Substitutions in an antibody Fv directed at NEDD8

The target was NEDD8, a ubiquitin-like protein of vertebrates that is conjugated to cullins.

Target sequence: ILVYLKTTLTGKEIEIDIEPTDKVERIKERVEEKEGIPPQQQRLIYSGKQMNDEKTAADYKILGGSVLHLVLALRGGDGLRQ

Starting Fv: VH: QVQLQESGPGLVKPSETLSLTCTVSGGSISSDIYSWGWIRQPPGKGLEWIGSIYYFGFANYNPSLKSRVTISVDTSKNQFSLKMNSMTAADTAVYYCARVRLYLDPRTGRRVGKYFDYWGQGTLVTVSS VL: QSALTQPPSVSGAPGQRVAISCTGSSANIGRGNAVHWYQQLPRTAPKLLIYGNSNRPSGVPDRFSGSQSGTSASLVITGLQPEDEADYFCQSADSITDSLVFGTGTKVTVL

Backbone model:
């Protein structure tokens, strides 16, 4: 299923193809592949809740066309890749 | 331009819950790049960050206050709110709402801070029986 | 959770230079987190004065300047004027607690 990820740096929207059985940690790996942001710096938000790495997209009732928000950890010196 | 205005009761009894609302005008609260924060200042003392929220419902809180604070947003009213439980005399302060912006280091692109670029005028909350 | 340390007060005559220090730790300023400064005139809300160590928002006179080195930052006011009499607060982020922390505040008195 296709979901959309919005970032708080620029409001950029990214398409990510996932399965309902994918764990959140897997979704963060897909984000790293596309954007170069390490998973430990990622906070994925759906319906106002921060998602737990060990749960699945289905556990959060994520459907095709859902919008996730990416909030990046505030870590001085940790740097984002562009 | 963007303006923020606090509203709520100026007097709260000990042990009760403070409820404040901040109304945003001159711009939308539904921004992906700003968050919306609460700061307080006891009379004659310094500033203390309480917490901040993005319009999509994600909030961060000062660890020392987190157990009794909830921040929420109502995008249809262009407002965000503060609730603080179990108020005591030590919570007497001027409460400010503010817009929060992320600072990126222009050389490295690193996320190296957040700052408050627009503030409300503040509202005094006194905790007294 | 630690506040940034500022001197409680500094003073100068009109036209003089004053400097306000802001001392943090390796969890905040020393980790490379930027320092921001706010001016609070009597009985008013704070106003952003400097952001990102040294940047002035539109409308802030160039007699205000900021710098950062190591675990500390400094706000300098040159050509001190009577209207500069106010409280000044530094602010940074704490990377350990993922929180925002303010300095203890400095009252500037114009003699």
């Amino acid at each position: 299923i296709l979901v959309y990820l919005k970032t708080t740096l620029t409001g950029k929207e990214i398409e990510i193809d996932i399965e309902p059985t994918d764990k959140v940690e897997r979704i963060k790996e897909r984000v790293e592949e596309k954007e170069g942001i390490p998973p430990q710096q990622q906070r994925l938000i759906y319906s106002g809740k921060q998602m737990n790495d060990e749960k699945t997209a289905a556990d959060y009732k994520i459907l095709g066309g859902s919008v996730l928000h990416l909030v990046l950890a505030l870590r001085g010196g940790d740097g984002l890749r562009q | 331009q963007v303006q923020l205005q606090e509203s709520g009761p100026g007097l709260v009894k000990p042990s009760e819950t403070l409820s404040l609302t901040c109304t945003v005008s001159g711009g939308s609260i539904s921004s992906d790049i700003y968050s919306w924060g609460w700061i307080r200042q006891p009379p004659g003392k310094g500033l203390e960050w309480i917490g901040s929220i993005y319009y999509f419902g994600f909030a961060n809180y000062n660890p020392s206050l987190k157990s009794r604070v909830t921040i929420s947003v109502d995008t249809s009213k262009n407002q965000f709110s503060l609730k603080m439980n179990s108020m005591t005399a030590a919570d007497t302060a001027v409460y400010y709402c503010a817009r929060v912006r992320l600072y990126l280091d222009p050389r490295t692109g690193r996320r190296v801070g957040k700052y408050f670029d627009y503030w409300g005028q503040g509202t005094l909350v006194t905790v007294s029986s | 959770q630690s506040a940034l340390t500022q001197p409680p007060s500094v003073s100068g005559a009109p036209g003089q230079r004053v400097a306000i220090s802001c001392t943090g730790s390796s969890a905040n300023i020393g980790r490379g987190n930027a320092v921001h400064w706010y001016q609070q005139l009597p009985r008013t809300a704070p106003k952003l004065l400097i952001y990102g160590n040294s940047n002035r928002p539109s409308g802030v006179p160039d007699r205000f300047s900021g710098s950062q080195s190591g675990t500390s930052a400094s706000l300098v006011i040159t050509g001190l004027q009577p209207e500069d009499e106010a409280d000044y607060f530094c602010q940074s982020a704490d990377s350990i607690t993922d929180s925002l922390v303010f300095g203890t505040g400095t009252k500037v008195t114009v003699l």

The site spanned a sheet face (I45, H69, V71, with R43 and Q50 alongside), the T8–G11 loop, and the tail from L72 to G77. Binder residues carry H: or L: for the heavy or light chain, target residues carry no prefix, and numbering is sequential along each chain. Nothing was measured in a lab: every structure and outcome was computed. Each mutant was built on and compared with the reference, the best design up to that point.

1. H:F56W replaced a CDR-H2 phenylalanine that lay against T8, I45, H69 and V71. In this mutant, the predicted interaction with the target was greatly weakened. No reliable pose emerged, possibly because the indole was too large for that patch.

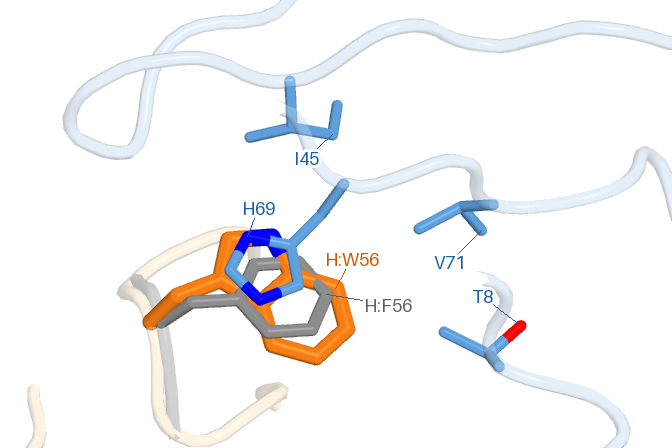
H:F56W overlaid on the earlier pose near T8, I45, H69 and V71, with the old side chain gray, the new one orange and target residues blue. Only one of the repeated predictions is pictured each time, with dashes for its possible hydrogen bonds; the text counts only contacts that most of the models share.

2. H:D32L, H:Y54D, H:L102F and H:G109E came together. H:D32 had touched G11, H:Y54 had met T8 and V71, H:L102 had met L9, and H:G109 had no lasting partner. The mutant was predicted to engage the target far less tightly than the reference. It could not be placed with confidence. A carboxylate beside V71 was one plausible cost among the four changes.

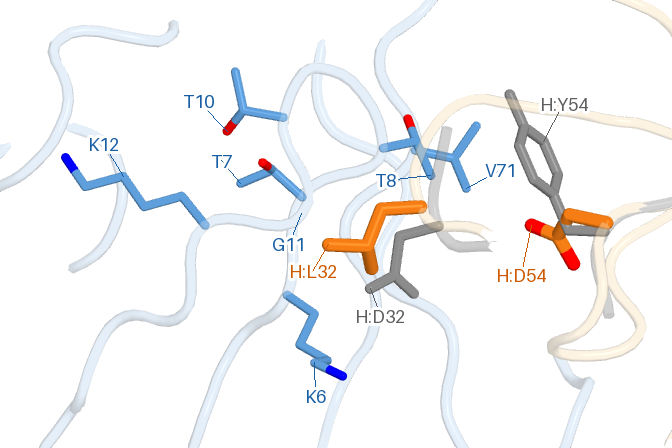
H:D32L and H:Y54D overlaid on the earlier pose near T8, G11 and V71.

3. H:L102G removed a CDR-H3 side chain that rested on L9. Predicted affinity improved, and this mutant became the reference. The glycine only grazed L9, the pose shifted, and the contacts of H:I33 with T10 and L:R31 with G76 disappeared. Those losses did not explain the gain, but leucine's bulk may have obstructed a better seating.

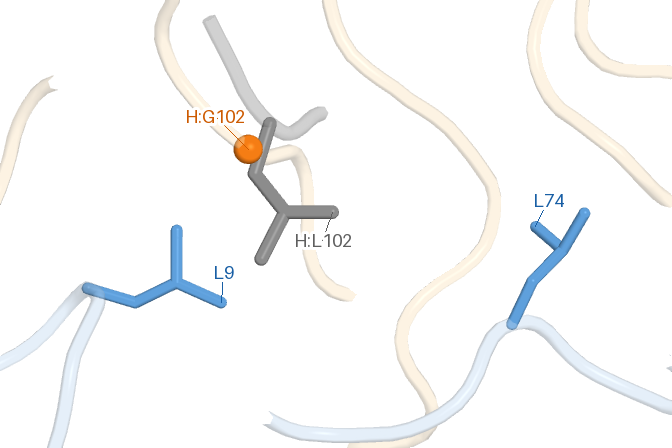
H:L102G beside L9 and L74.

4. H:Y54I, H:Y55F, H:R101K and L:D98N were combined. The two tyrosines had covered T8 and V71, and H69, respectively. H:R101 had no regular contact, while L:D98 formed a salt bridge with R43 and touched L80. In the model, the set left the binder much worse at binding, with no dependable pose. Losing the ring at H:54 or the charge at L:98 could have been responsible.

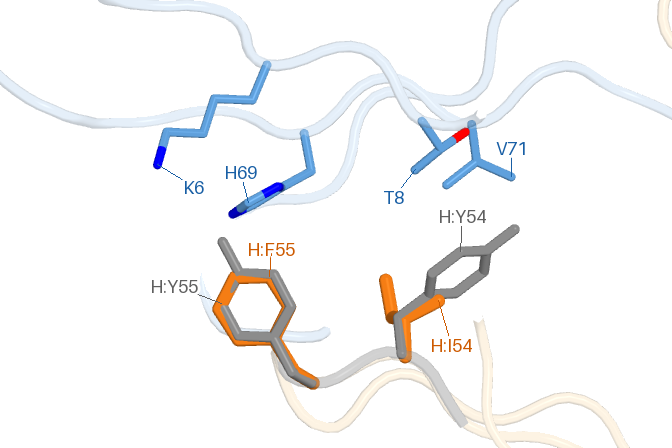
H:Y54I and H:Y55F overlaid on the earlier pose near K6, T8, H69 and V71.

5. H:D32S, H:F58Y, H:R111V and H:K114Y were made together. H:D32 had touched K6 and bonded backbone to backbone with L9, and H:F58 had rested on I45. H:R111 had lain along A73 and L74, hydrogen bonding to the L72 and R75 backbones, while H:K114 lacked a stable contact. The mutant was predicted to outbind the reference and replaced it. H:Y58 hydrogen bonded to R43 and covered I45 and V71, H:V111 met L9, L72 and L74, and H:Y114 met L74. The backbone bonds to L9 and R75 survived. Trading two positive charges for groups suited to the leucines may have helped, though no substitution was isolated.

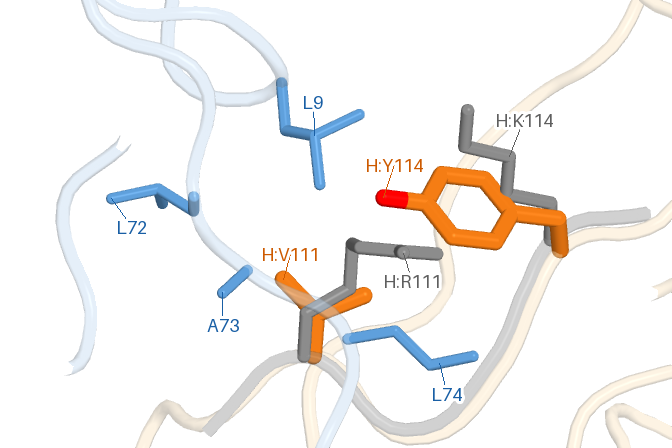
H:R111V and H:K114Y near L9, L72, A73 and L74.

6. H:G102P changed the glycine that skimmed L9. The modelled interaction was strengthened, and the proline was carried forward. Its ring sat against L9, while H:V111 lost its own contact there. Proline probably offered a compact nonpolar surface without leucine's reach, and may also have stiffened the loop.

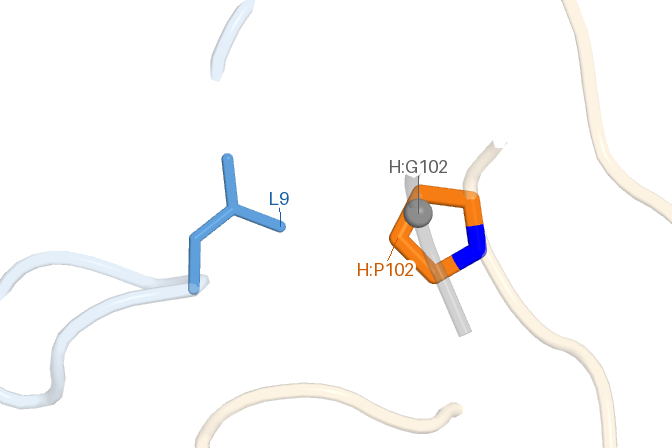
H:G102P beside L9.

7. H:Y58M, H:N60G, H:V111Y and L:G32F came next. H:Y58 had hydrogen bonded to R43 and Q50 over I45 and V71, H:N60 had brushed R43, and H:V111 and L:G32 had bonded to R75 through their backbones. Computed binding was far less tight than in the reference. Methionine kept only the nonpolar contacts, H:Y111 touched L72, and both R75 bonds were gone. H:S32 and H:I33 also let go of L9. New contacts from H:I33 to T10 and H:Y114 to the L72 backbone apparently could not offset so many lost hydrogen bonds.

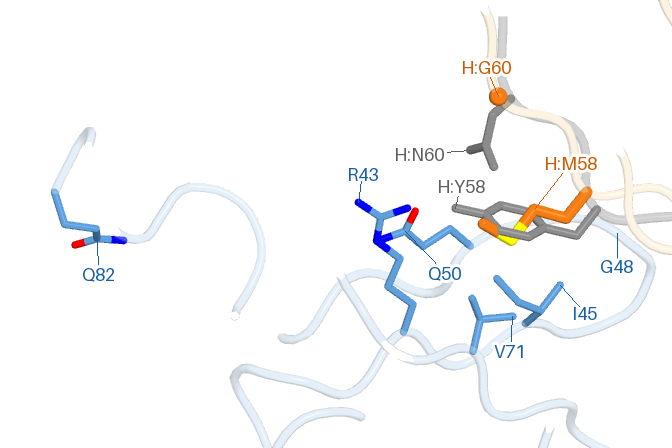
H:Y58M and H:N60G near R43, I45, Q50 and V71.

8. H:R110K altered an arginine that leaned on Q41 and R75 and hydrogen bonded to the A73 backbone. Predicted affinity was compromised. Lysine kept the charge but made only faint contact with Q41, so the likely cost was the loss of the guanidinium's contacts with nothing to compensate.

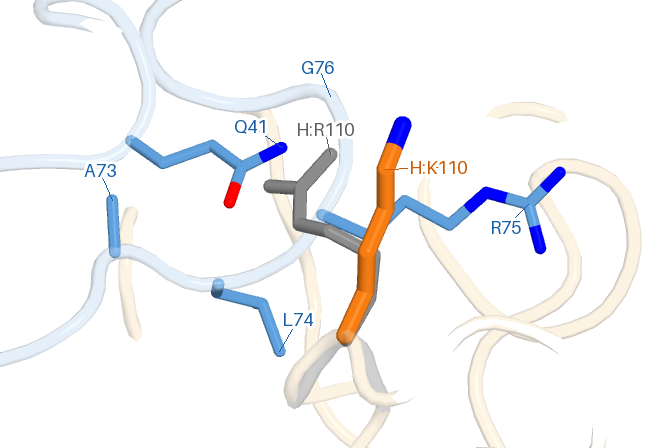
H:R110K near Q41, A73 and R75.

9. H:Y54M, H:Y61H, H:D105I and L:S95K were combined. H:Y54 had met T8 and V71, H:Y61 had no steady partner, H:D105 had grazed R75, and L:S95 had bonded to the R75 backbone and touched G76. The modelled binder became much worse at binding. Methionine retained the T8 and V71 contacts, but H:I105 made none and L:K95 bonded to the L74 backbone instead. H:V112 moved from R75 to G76, and H:R110 left Q41. Removing an acid and adding a base near R75 may have unsettled the tail.

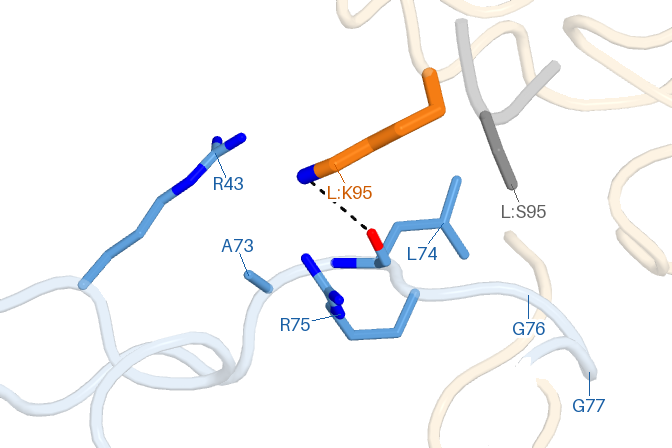
L:S95K near L74, R75 and G76.

10. H:S32Q lengthened a CDR-H1 residue whose backbone bonded to that of L9. The mutant underperformed the reference in the prediction. Glutamine reached K6 and G11 and hydrogen bonded to H69 and the T7 backbone, and H:V111 regained L9. However, both the backbone bond to L9 and the H:I33 contact with it were lost, suggesting that close seating on this loop mattered more than extra polar contacts.

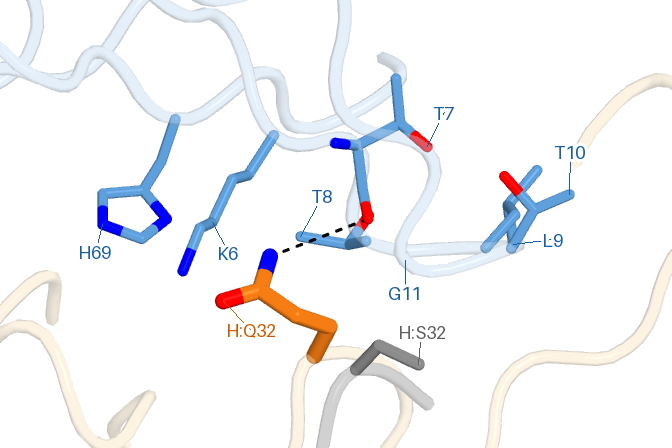
H:S32Q near K6, T7, L9, G11 and H69.

11. H:F56L replaced the ring lying on T8, I45, H69 and V71 with a branched aliphatic group. The computed interaction was greatly weakened, and no trustworthy pose was found. Together with the tryptophan result, this suggested that the patch required phenylalanine's size and flat shape as well as hydrophobicity.

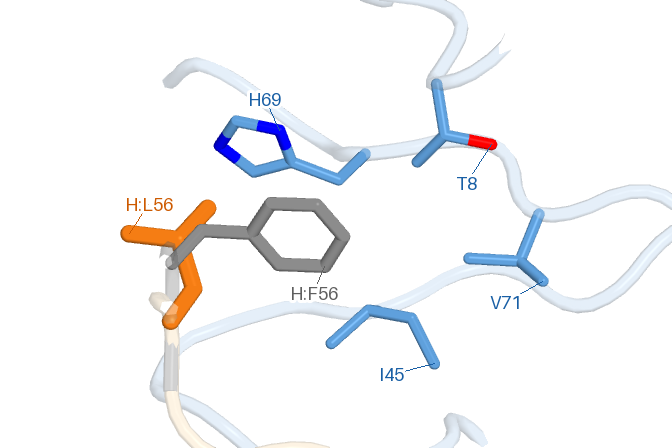
H:F56L near T8, I45, H69 and V71.

12. H:G113R added a long side chain where glycine had just reached L74. The mutant was expected to engage the target much less tightly than the reference. Arginine merely brushed G76 and G77 in a shifted pose, H:L104 left L9, and H:R110 left Q41 and R75. The loop probably lacked room there, or needed glycine's backbone freedom.

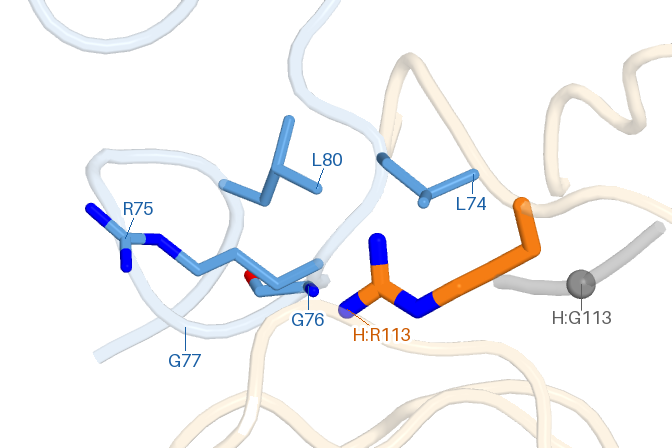
H:G113R near L74, R75, G76 and G77.

13. H:S32Y, H:F56H, H:N60Y and L:T97Y were made together. H:S32 had held the L9 backbone and H:F56 had covered its sheet patch, while H:N60 and L:T97 had lightly touched R43 and R81, respectively. Predicted affinity was severely compromised, and the pose was left uncertain. Positions H:32 and H:56 had each proved sensitive alone, making both likely contributors.

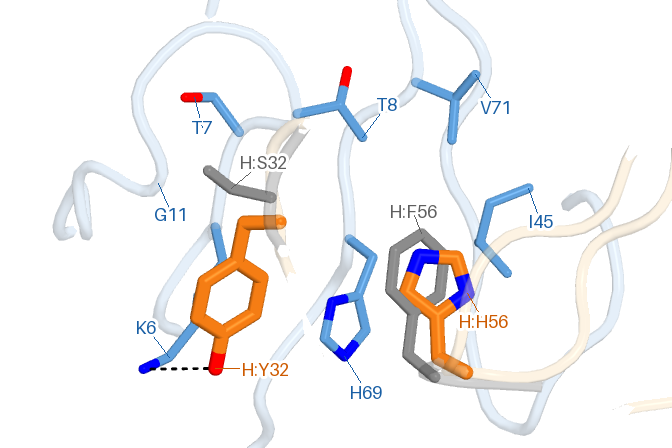
H:S32Y and H:F56H overlaid on the earlier pose near T8, G11, I45, H69 and V71.

14. H:S32G accompanied H:Y54W, H:Y58W and H:Y61W. The serine had bonded to L9, H:Y54 had met T8 and V71, H:Y58 had bonded to R43 and Q50 above I45 and V71, and H:Y61 had no persistent contact. In the model, the binder became worse at binding. H:W54 kept its partners, H:W58 spread over R43, I45, G48, Q50 and V71, and H:Y55 gained H69, but H:G32 only skimmed T8. The broader packing apparently did not repay the lost hydrogen bonds to L9, R43 and Q50.

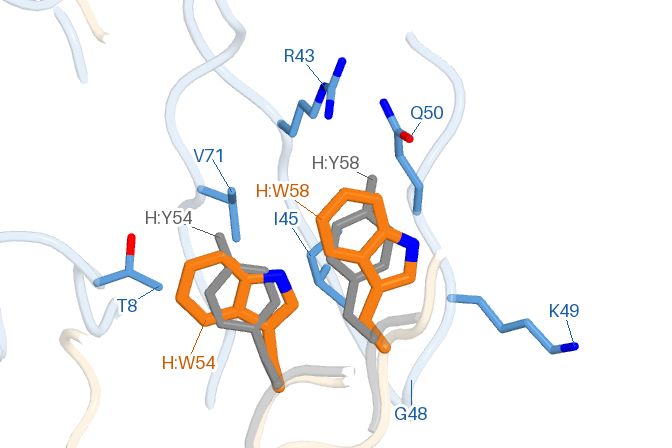
H:Y58W and H:Y54W near T8, R43, I45, Q50 and V71.

15. H:Y54F, H:R110S, H:V111I and L:R31I were combined. H:Y54 had met T8 and V71, and H:R110 had engaged Q41, A73 and R75. H:V111 and L:R31 had made backbone bonds to R75, with L:R31 also touching G76. The mutant was predicted to outbind the reference and took its place. H:F54 kept its contacts, H:I111 added L72, and both backbone bonds persisted, although H:S110 had no steady partner and L:I31 left G76. Better packing on L72 and two fewer positive charges near R75 may have outweighed those losses. Credit could not be divided, but H:R110 was dispensable in this combination.

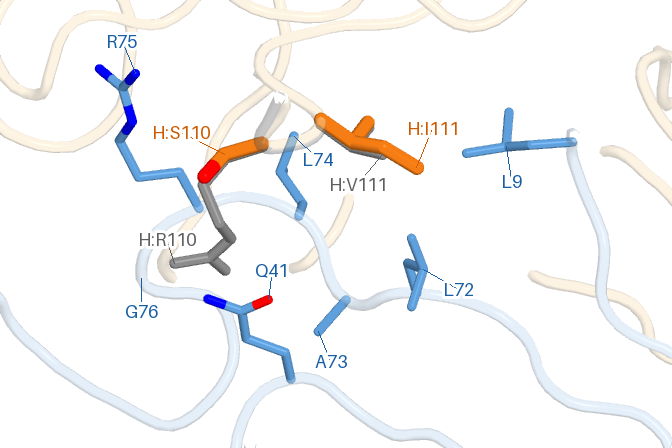
H:V111I and H:R110S near Q41, L72, A73 and R75.

16. H:Y55L, H:F56Y, H:Y58F and H:N60P all altered CDR-H2. H:Y55 had grazed K6 and H69, H:F56 and H:Y58 had covered the sheet, the latter bonding to R43 and Q50, and H:N60 had brushed R43. The predicted interaction was greatly weakened, leaving no credible pose. A hydroxyl added at H:56, one removed at H:58, or a proline distorting the strand could each have contributed.

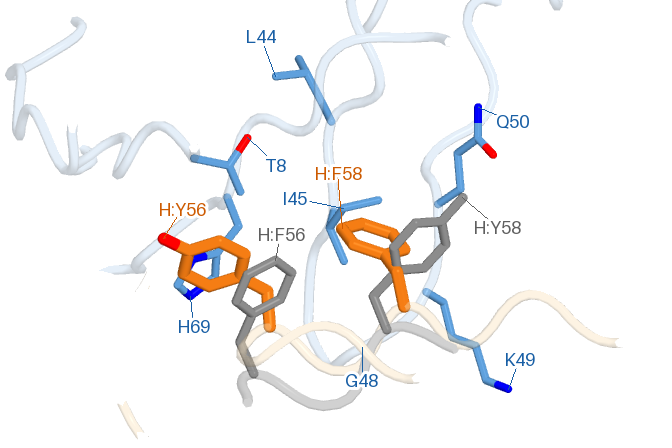
H:F56Y and H:Y58F overlaid on the earlier pose near T8, I45, Q50 and H69.

Mutant 15 was the best overall, with a confidently modelled interface and far better predicted binding than the start. It carried H:D32S, H:Y54F, H:F58Y, H:L102P, H:R110S, H:R111I, H:K114Y and L:R31I.

Final Fv: VH: QVQLQESGPGLVKPSETLSLTCTVSGGSISSSIYSWGWIRQPPGKGLEWIGSIFYFGYANYNPSLKSRVTISVDTSKNQFSLKMNSMTAADTAVYYCARVRPYLDPRTGSIVGYYFDYWGQGTLVTVSS VL: QSALTQPPSVSGAPGQRVAISCTGSSANIGIGNAVHWYQQLPRTAPKLLIYGNSNRPSGVPDRFSGSQSGTSASLVITGLQPEDEADYFCQSADSITDSLVFGTGTKVTVL

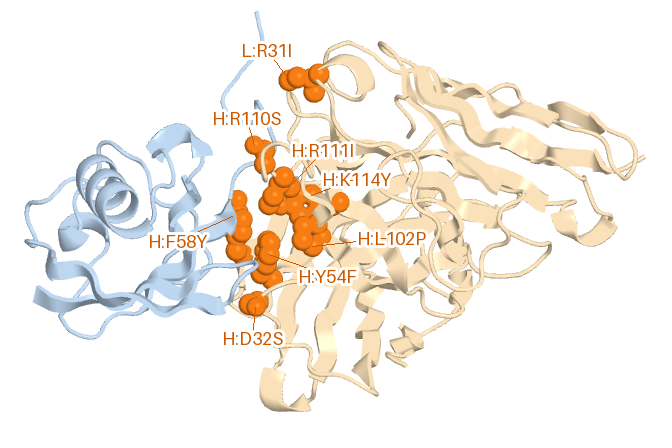
The final complex, with the target pale blue, the binder pale orange and side chains differing from the start as orange spheres.

On the sheet, the predictions favored aromatic rings: phenylalanine at H:56 over T8, I45, H69 and V71, another ring at H:54, and tyrosine at H:58, whose hydroxyl could reach R43 and Q50. L:D98 supplied the counter-charge to R43. Around L9, they favored a small serine at H:32 with its backbone bond intact, a compact proline at H:102, and aliphatic packing from H:I33 and H:L104.

Along the tail, the favored design placed H:I111 on L72, L:A93 on L74 and H:V112 on R75. R75 was further held by a salt bridge from H:D105 and by backbone-mediated hydrogen bonds with H:I111, L:I31, L:G32 and L:S95. Support for many of these choices came only from grouped substitutions or retained contacts.

The predictions argued against replacing H:F56, enlarging H:S32 or H:G113, and, less directly, adding positive charge near the tail. Extra contacts did not pay when they came at the expense of the hydrogen bonds to L9, R43, Q50 or R75.